# Mutating a minibinder against a peptidylprolyl isomerase

Target, a peptidylprolyl isomerase from Protostomia: MGVEVETICAGDGSTFPKTGQTVSVHYTGTLTNGTKFDSSRDRGKPFKFRIGKGEVIKGWDVGVAQMSVGQRAKLTCSPDFAYGSRGHPGVIPPNATLIFDVELLGLE

Starting minibinder, 78 residues: MSLEEIVEKYANAWIDYIKENGAPPYEKEAFEAFDELLEMALEEAGIEDEEEAEEVAERMEEIVKEWHKRRMAELASQ

This is the structural model for those sequences.
Amino acid sequence: MGVEVETICAGDGSTFPKTGQTVSVHYTGTLTNGTKFDSSRDRGKPFKFRIGKGEVIKGWDVGVAQMSVGQRAKLTCSPDFAYGSRGHPGVIPPNATLIFDVELLGLE
Amino acid sequence: MSLEEIVEKYANAWIDYIKENGAPPYEKEAFEAFDELLEMALEEAGIEDEEEAEEVAERMEEIVKEWHKRRMAELASQ
């Protein structure tokens, strides 16, 4: 089904990313069995990317665009909106549904 | 260097990349960093055979997978 966005904490409800803007997020990613595979929070540094440009998996380009600044949400990304049949070498298995706890910190 | 040492060298380079940059949510089709490391490993080992090249990639991935399992277990115990 692509990506589902479930609000954990509301954002400002008015400031949404536009294609090409650099967004800054904190995230924690888990597999459907609950196994954490990555977290910017563990590194203590926000992750930044230009939204809508294919720099990140499709589930993020679509899902984070639906978030307003300050929002924390659970993004559930189907394999087609994540890493598909290839996965990520050594980290994400093939055909994995990924769950991300994402907090949109700001836009640039 | 033996093949095993070359595989470990470049698997460790991929691990360093992950530690510095994170894994997901990178662009799903940009495994260029891993592919570059694999190409370097194959060149250093003198491997041109496709089946041997796939075996090198699998061995690198397995080393990374085992490191990642230990790292996640360590973080879970904190």

The site on the target comprised a hydrophobic pocket (Tyr27, Phe37, Phe47, Val56, Ile57, Trp60, Tyr83, Phe100), nearby charged residues including Asp38, Asp42, Arg43 and Glu55, and a loop stretch from Arg86 to Val91. All structures and binding effects described here were computed, and only experiments could confirm them.

Each mutant was built on and compared with the baseline, the best design up to that point. The first baseline, the starting design, had no reliably predicted binding position. Residues below belong to the binder unless labelled as the target's.

## Tyr26Phe and Glu27Gln

Loop residue Tyr26 lost its hydroxyl and Glu27, in helix 2, its charge; neither had assignable contacts. The calculation was indifferent, and the baseline stood. The mutant could not be placed with confidence either.

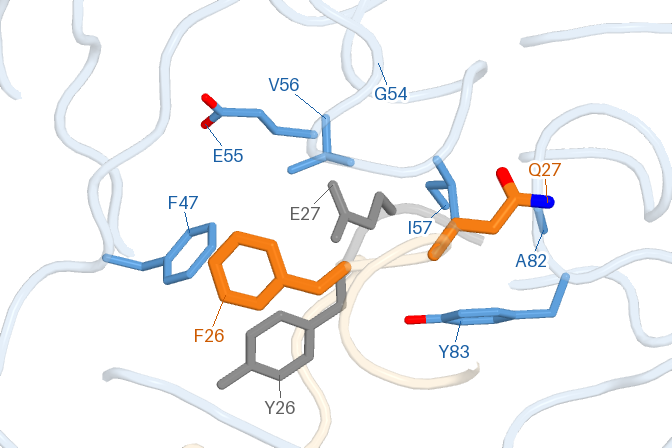
Tyr26Phe and Glu27Gln, with old side chains in gray, new ones in orange and target residues, including Glu55, Val56 and Tyr83, in blue. Dashes in these pictures mark polar contacts in a single prediction; the text follows the consensus of the predictions, so the two can differ.

## Phe31Ser and Met72Ala

Two hydrophobic residues without defined partners, Phe31 in helix 2 and Met72 in helix 3, were made smaller. The pair was disfavored and dropped. Placement remained uncertain, so no contact explained the decline.

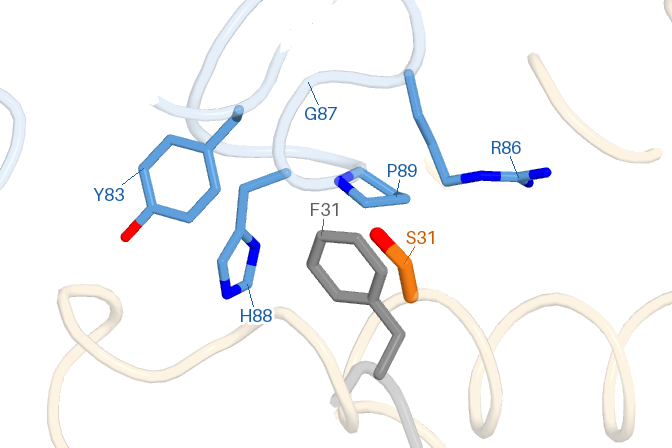
Phe31Ser near target Tyr83, Arg86 and His88.

## Phe31Leu and Glu61Ser

Phe31 became an aliphatic leucine and Glu61, in helix 3, a small polar serine, again with no known contacts to lose. This mutant came out about level with the baseline and was not kept. It too lacked a dependable binding mode.

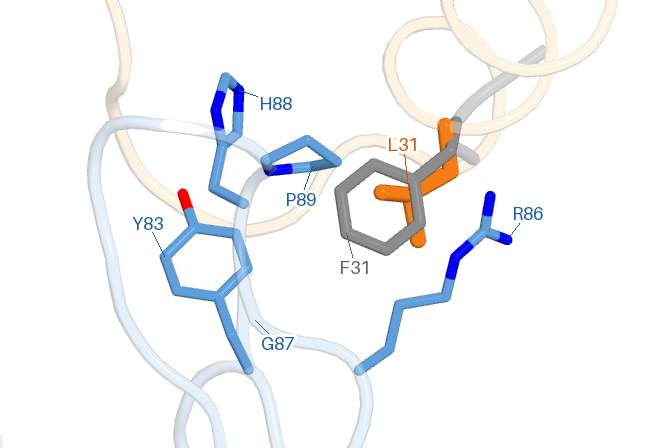
Phe31Leu beside target Tyr83 and Arg86 to Pro89.

## Glu27Lys and Asp35Pro

Two acidic residues in helix 2 of the still unplaced binder were replaced. The calculation favored the mutant, which became the baseline.

A credible complex emerged, with Lys27 against target Gly54 and Glu55, while Pro35 had no consistent partner. Lysine may have suited the acidic target Glu55 better than glutamate did, although neither mutation was tested alone.

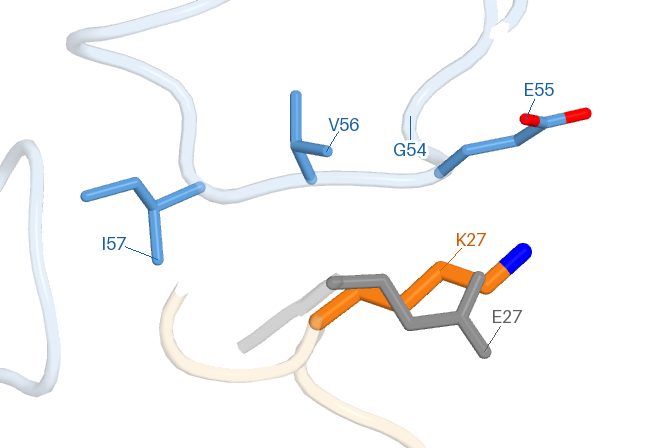
Glu27Lys with target Gly54 to Ile57.

## Pro25Val and Lys65Glu

In the loop, Pro25 had grazed target Val56, Ile57 and Tyr83, while Lys65 in helix 3 rested on target Gly90. Their replacement was disfavored, and the baseline was retained. The binder no longer docked convincingly. Losing proline may have loosened this version of the loop, but that could not be separated from the charge reversal.

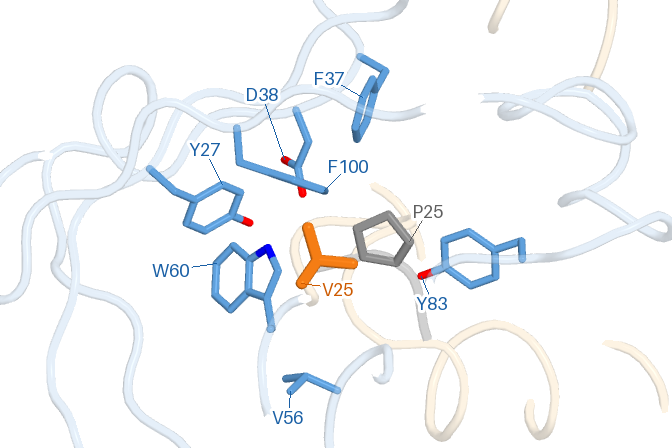
Pro25Val among target Tyr27, Val56, Trp60 and Tyr83.

## Gly22Pro and Lys65Glu

The same charge reversal beside target Gly90 was paired with proline at Gly22, a loop residue with no lasting contact. This combination was favored and carried forward.

Pro22 brushed target Asp38, Arg43 and Phe47, and Glu65 stayed on target Gly90. Tyr26 traded a backbone hydrogen bond to target Tyr83 for packing against target Val56 and Ile57. Replacing flexible glycine plausibly helped to shape the loop.

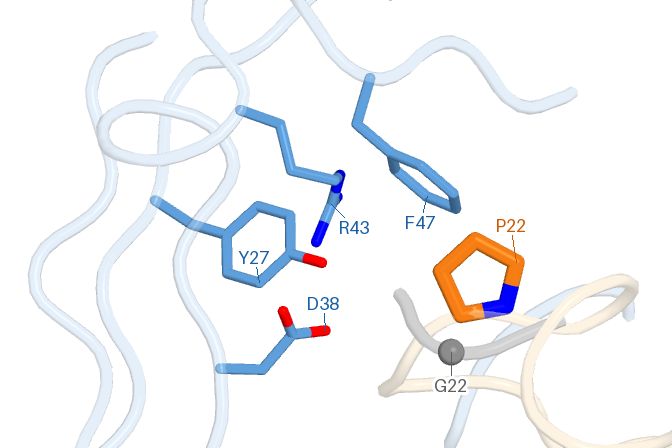
Gly22Pro facing target Asp38, Arg43 and Phe47.

## Glu61Asn and Glu65Asp

Glu61 and Glu65, which lay against target Pro89 and Gly90 respectively, were both shortened. The calculation strongly disfavored the result, and both glutamates stayed. No trustworthy complex remained. Aspartate's shorter reach and weaker helix preference at position 65 may have contributed.

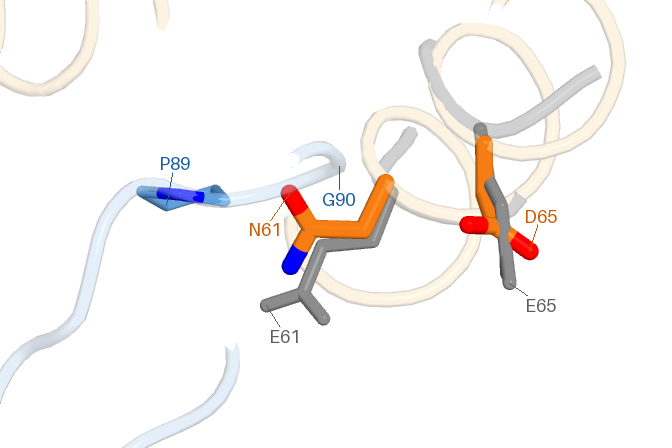
Glu61Asn and Glu65Asp opposite target Pro89 and Gly90.

## Tyr26Phe and His68Tyr

Tyr26 had contacted target Val56 and Ile57. His68, in helix 3, had hydrogen-bonded to the backbone of target Phe37 and packed against target Phe37 and Val91. Strongly disfavored, the mutant was discarded. Its position on the target became uncertain, leaving no contacts to show which mutation was responsible.

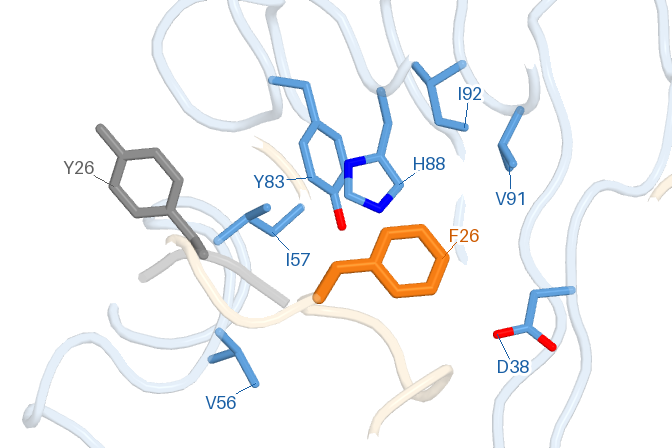
Tyr26Phe laid onto the earlier design's pose, near target Val56, Ile57 and Tyr83.

## Trp14Phe and Glu61Thr

Trp14, in helix 1, had covered target His88 and Pro89 and hydrogen-bonded to the latter's backbone; Glu61 touched the same proline. The double mutation was favored and entered the baseline.

Phe14 kept contact with target His88, and Thr61 with target Pro89. Asn21 gained a hydrogen bond to target Arg43, while Tyr26 left target Val56 and Ile57. The indole hydrogen bond was apparently dispensable, and the smaller side chains may have let the binder settle differently.

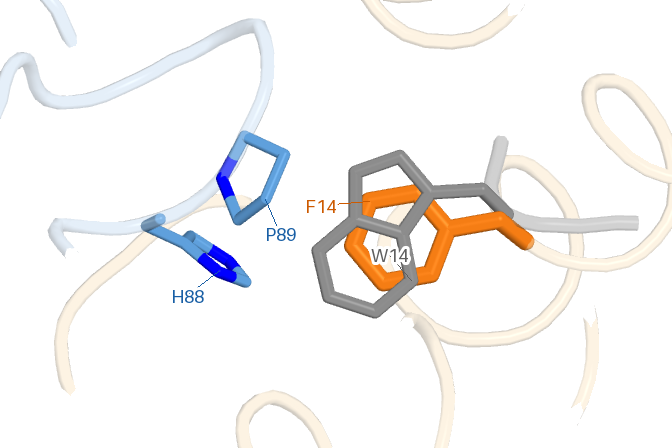
Trp14Phe against target His88 and Pro89.

## Phe31His and Pro35Asp

Phe31 had leaned on target Tyr83 and Arg86, with a backbone hydrogen bond to the arginine, which Pro35 also touched. The calculation favored histidine together with the return of aspartate, and both were kept.

His31 lay against target Arg86, and Asp35 formed a salt bridge with it. The loop rearranged: Asn21 lost its hydrogen bond, while Pro24 reached target Tyr27, Phe37 and Tyr83. Charge pairing and removal of a proline from the helix were both plausible contributors.

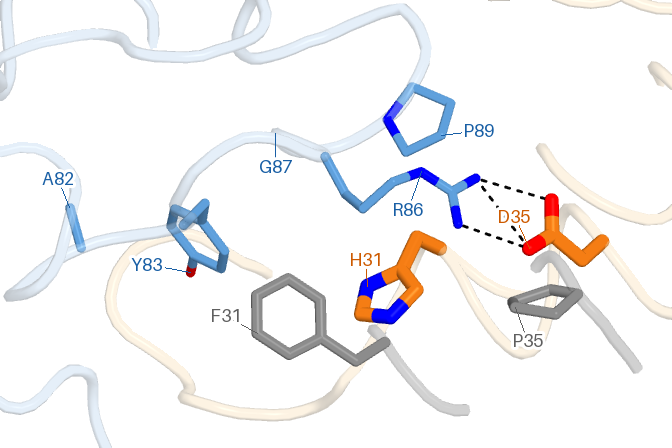
Phe31His and Pro35Asp with target Tyr83, Arg86 and Gly87.

## Val64Ile and Leu75Tyr

Two helix 3 residues were enlarged: Val64, which sat on target Gly90, and Leu75, which only just reached target Asp42. The mutant was disfavored and set aside. Ile64 kept its partner and Tyr75 met target Asp42 more fully, but Pro24 lost target Tyr27, Phe37 and Tyr83. Added bulk on the helix may have displaced the loop.

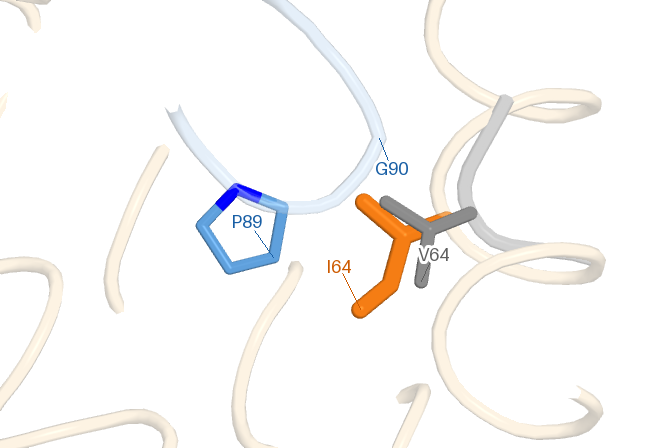
Val64Ile next to target Pro89 and Gly90.

## Pro25Phe and His31Asp

Pro25 had nestled among target Tyr27, Phe47, Val56 and Trp60, sharing a backbone hydrogen bond with target Ile57; His31 adjoined target Arg86. The calculation heavily disfavored the pair, so the baseline held.

Asp31 added a salt bridge to target Arg86, but Phe25 made only a backbone hydrogen bond to target Tyr83, and Pro24 lost contacts too. The forfeited pocket packing probably outweighed the new charge pair.

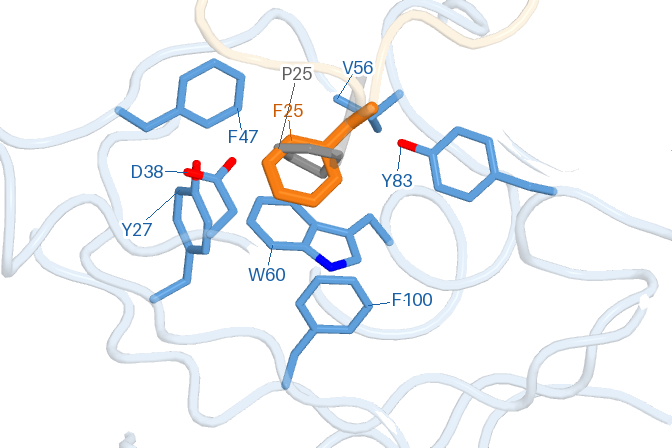
Pro25Phe with target Tyr27, Phe47, Trp60 and Tyr83.

## Pro24Arg and Glu65Pro

Pro24 had packed among target Phe37, Tyr83, Ile92 and Phe100, its backbone hydrogen-bonded to target Tyr27. Glu65 still bordered target Gly90. This mutant was disfavored by a wide margin and rejected. The binding mode became undefined, which could reflect a charge forced into a hydrophobic pocket, a proline disrupting helix 3, or both.

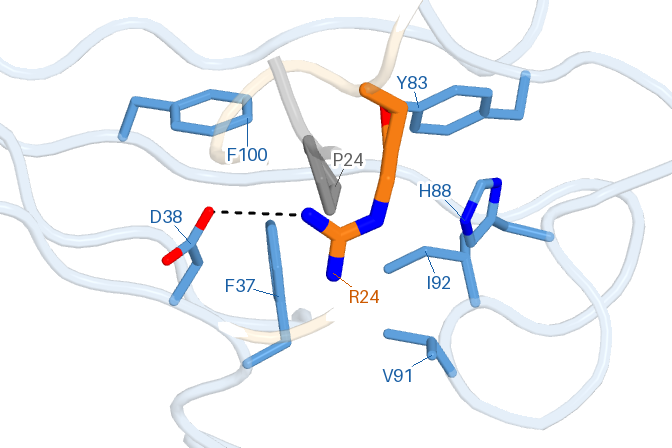
Pro24Arg amid target Phe37, Tyr83, Ile92 and Phe100.

## Tyr26Ala and His68Tyr

Tyr26 now touched target Phe47 and made a backbone hydrogen bond to target Tyr83, while His68 still engaged target Phe37 and Val91. The calculation disfavored the mutations, and neither was adopted.

Tyr68 reproduced the histidine's contacts, including its hydrogen bond, but Ala26 merely skimmed target Glu55, and Met72 left target Lys36. The cost may have come from reduced loop contact or from accommodating the larger ring.

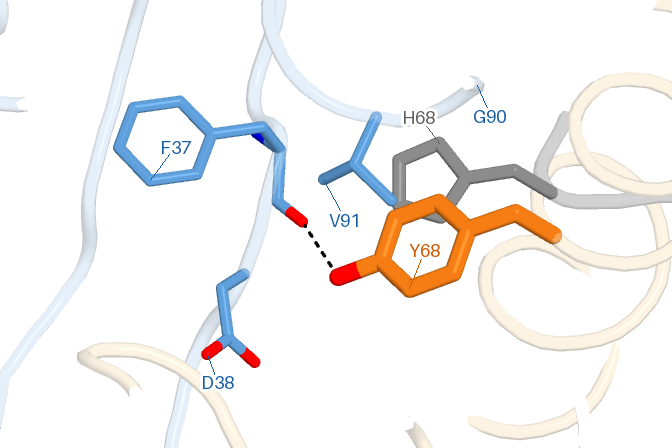
His68Tyr beside target Phe37 and Val91.

## Pro25Ile and Ala76Tyr

Pro25, seated in the pocket, was changed along with Ala76, a helix 3 residue in faint contact with target Lys36 and Asp42. The outcome was strongly unfavorable, leaving the baseline in place.

Tyr76 packed against target Lys36, whereas Ile25 had only a backbone hydrogen bond to target Tyr83. Pro22 and Ala23 gained contacts, seemingly too little to offset those lost at positions 24 and 25.

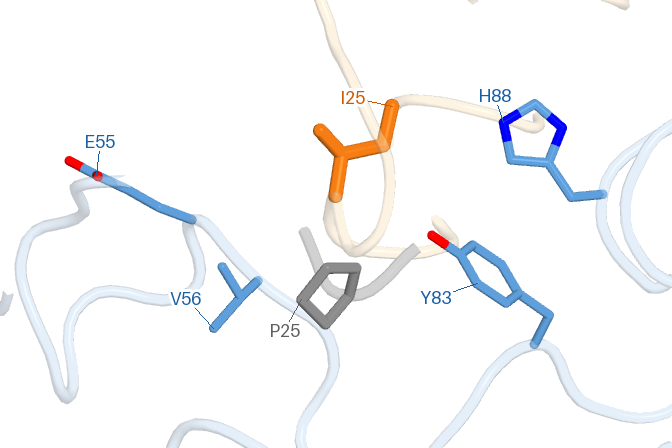
Pro25Ile near target Glu55, Val56 and Tyr83, with the old binder laid onto the new pose.

## Pro25Val and Tyr26Ser

Adjacent loop residues were replaced: Pro25, which filled part of the pocket, and Tyr26, which contacted target Phe47 and Tyr83. The calculation strongly favored this mutant, making it the baseline.

The binder shifted. Val25 made a backbone hydrogen bond to target Tyr83, and Ser26 touched target Val56 and bonded backbone to backbone with target Glu55. The Ala23 backbone bonded to target Tyr27 and Asp38, while Pro24 left target Tyr27, Phe37 and Ile92.

The loop appeared to have slid by about one residue. Valine, phenylalanine and isoleucine at position 25 had all been in disfavored mutants that retained Tyr26, so a small neighbor may have made this arrangement worthwhile. Those mutants differed elsewhere too, and serine was never tested alone.

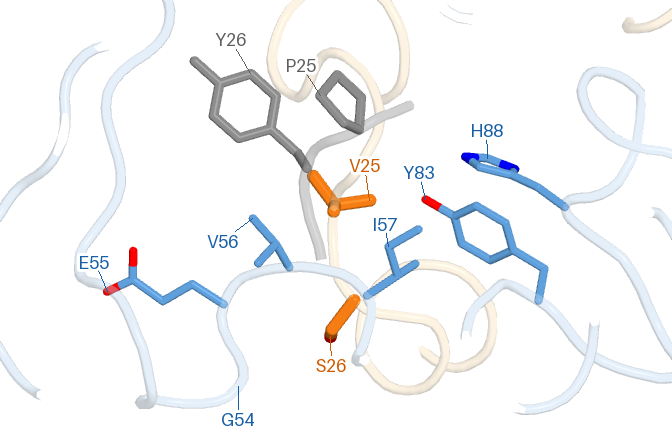
Pro25Val and Tyr26Ser near target Glu55, Val56 and Tyr83, with the old binder superimposed on the new pose.

## Lys27Glu and Thr61Glu

Lys27, now against target Tyr83, and Thr61, against target Pro89, reverted to glutamate. The reversion was disfavored and not retained. Both kept their partners, so the contacts offered no explanation.

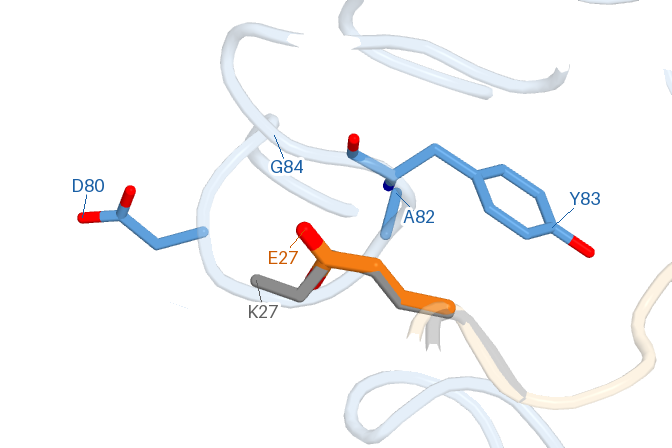
Lys27Glu alongside target Asp80 and Tyr83.

## Lys27Glu and Glu29Lys

Charges were swapped within helix 2 between Lys27, on target Tyr83, and Glu29, at the edge of target Glu55. The calculation showed no clear preference, and the baseline remained.

Glu27 stayed on target Tyr83, Lys29 lightly touched target Gly54 and Glu55, and Ala23 gained target Phe37. The preceding mutant's penalty may therefore have come from Thr61Glu or from its added negative charge, which this swap avoided.

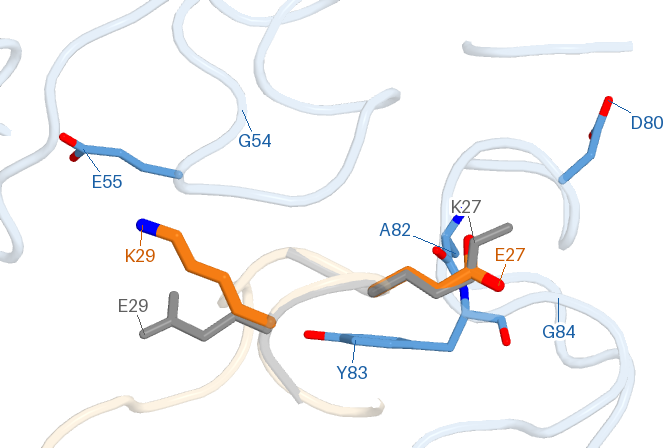
Lys27Glu and Glu29Lys with target Gly54, Glu55, Asp80 and Tyr83.

## The resulting design and the target's preferences

The best design was the Pro25Val and Tyr26Ser mutant, which also carried Trp14Phe, Gly22Pro, Glu27Lys, Phe31His, Glu61Thr and Lys65Glu. It was strongly favored over the start and had a confidently predicted interface.

Final sequence: MSLEEIVEKYANAFIDYIKENPAPVSKKEAHEAFDELLEMALEEAGIEDEEEAEEVAERMTEIVEEWHKRRMAELASQ

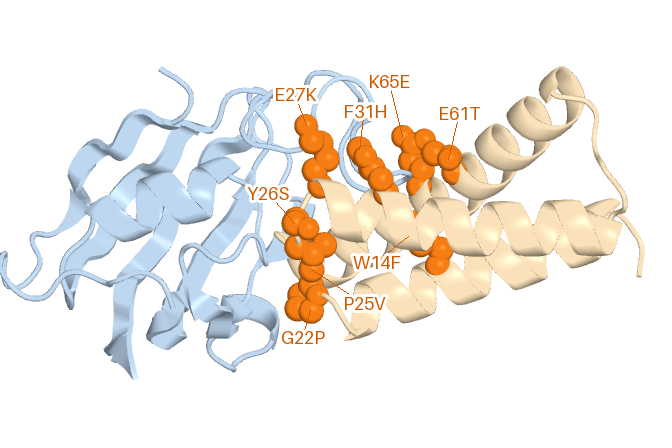
The whole final complex, with the target pale blue, the binder pale orange and side chains that differ from the start as orange spheres.

The predictions favored a loop that placed a proline in the hydrophobic pocket. In the final model this was Pro24, against target Phe47, Val56, Ile57, Trp60 and Phe100. Compact residues from Ala23 to Ser26 supplied backbone hydrogen bonds, and Pro22 covered target Arg43 and Phe47.

Along the helices, the favored design set hydrophobic Phe14, Ile18 and Phe34 against the patch formed by target His88, Pro89 and Val91, with Thr61, Val64 and Glu65 over target Pro89 and Gly90. His31 and acidic Asp35 met target Arg86, and His68 offered a ring that hydrogen-bonded to the backbone of target Phe37.

The predictions argued against arginine at 24, phenylalanine or isoleucine at 25 beside Tyr26, aspartate or proline at 65, and extra bulk along helix 3. Each warning came from paired mutations, so individual blame remained uncertain. New peripheral contacts did not appear to compensate for a poorly seated loop.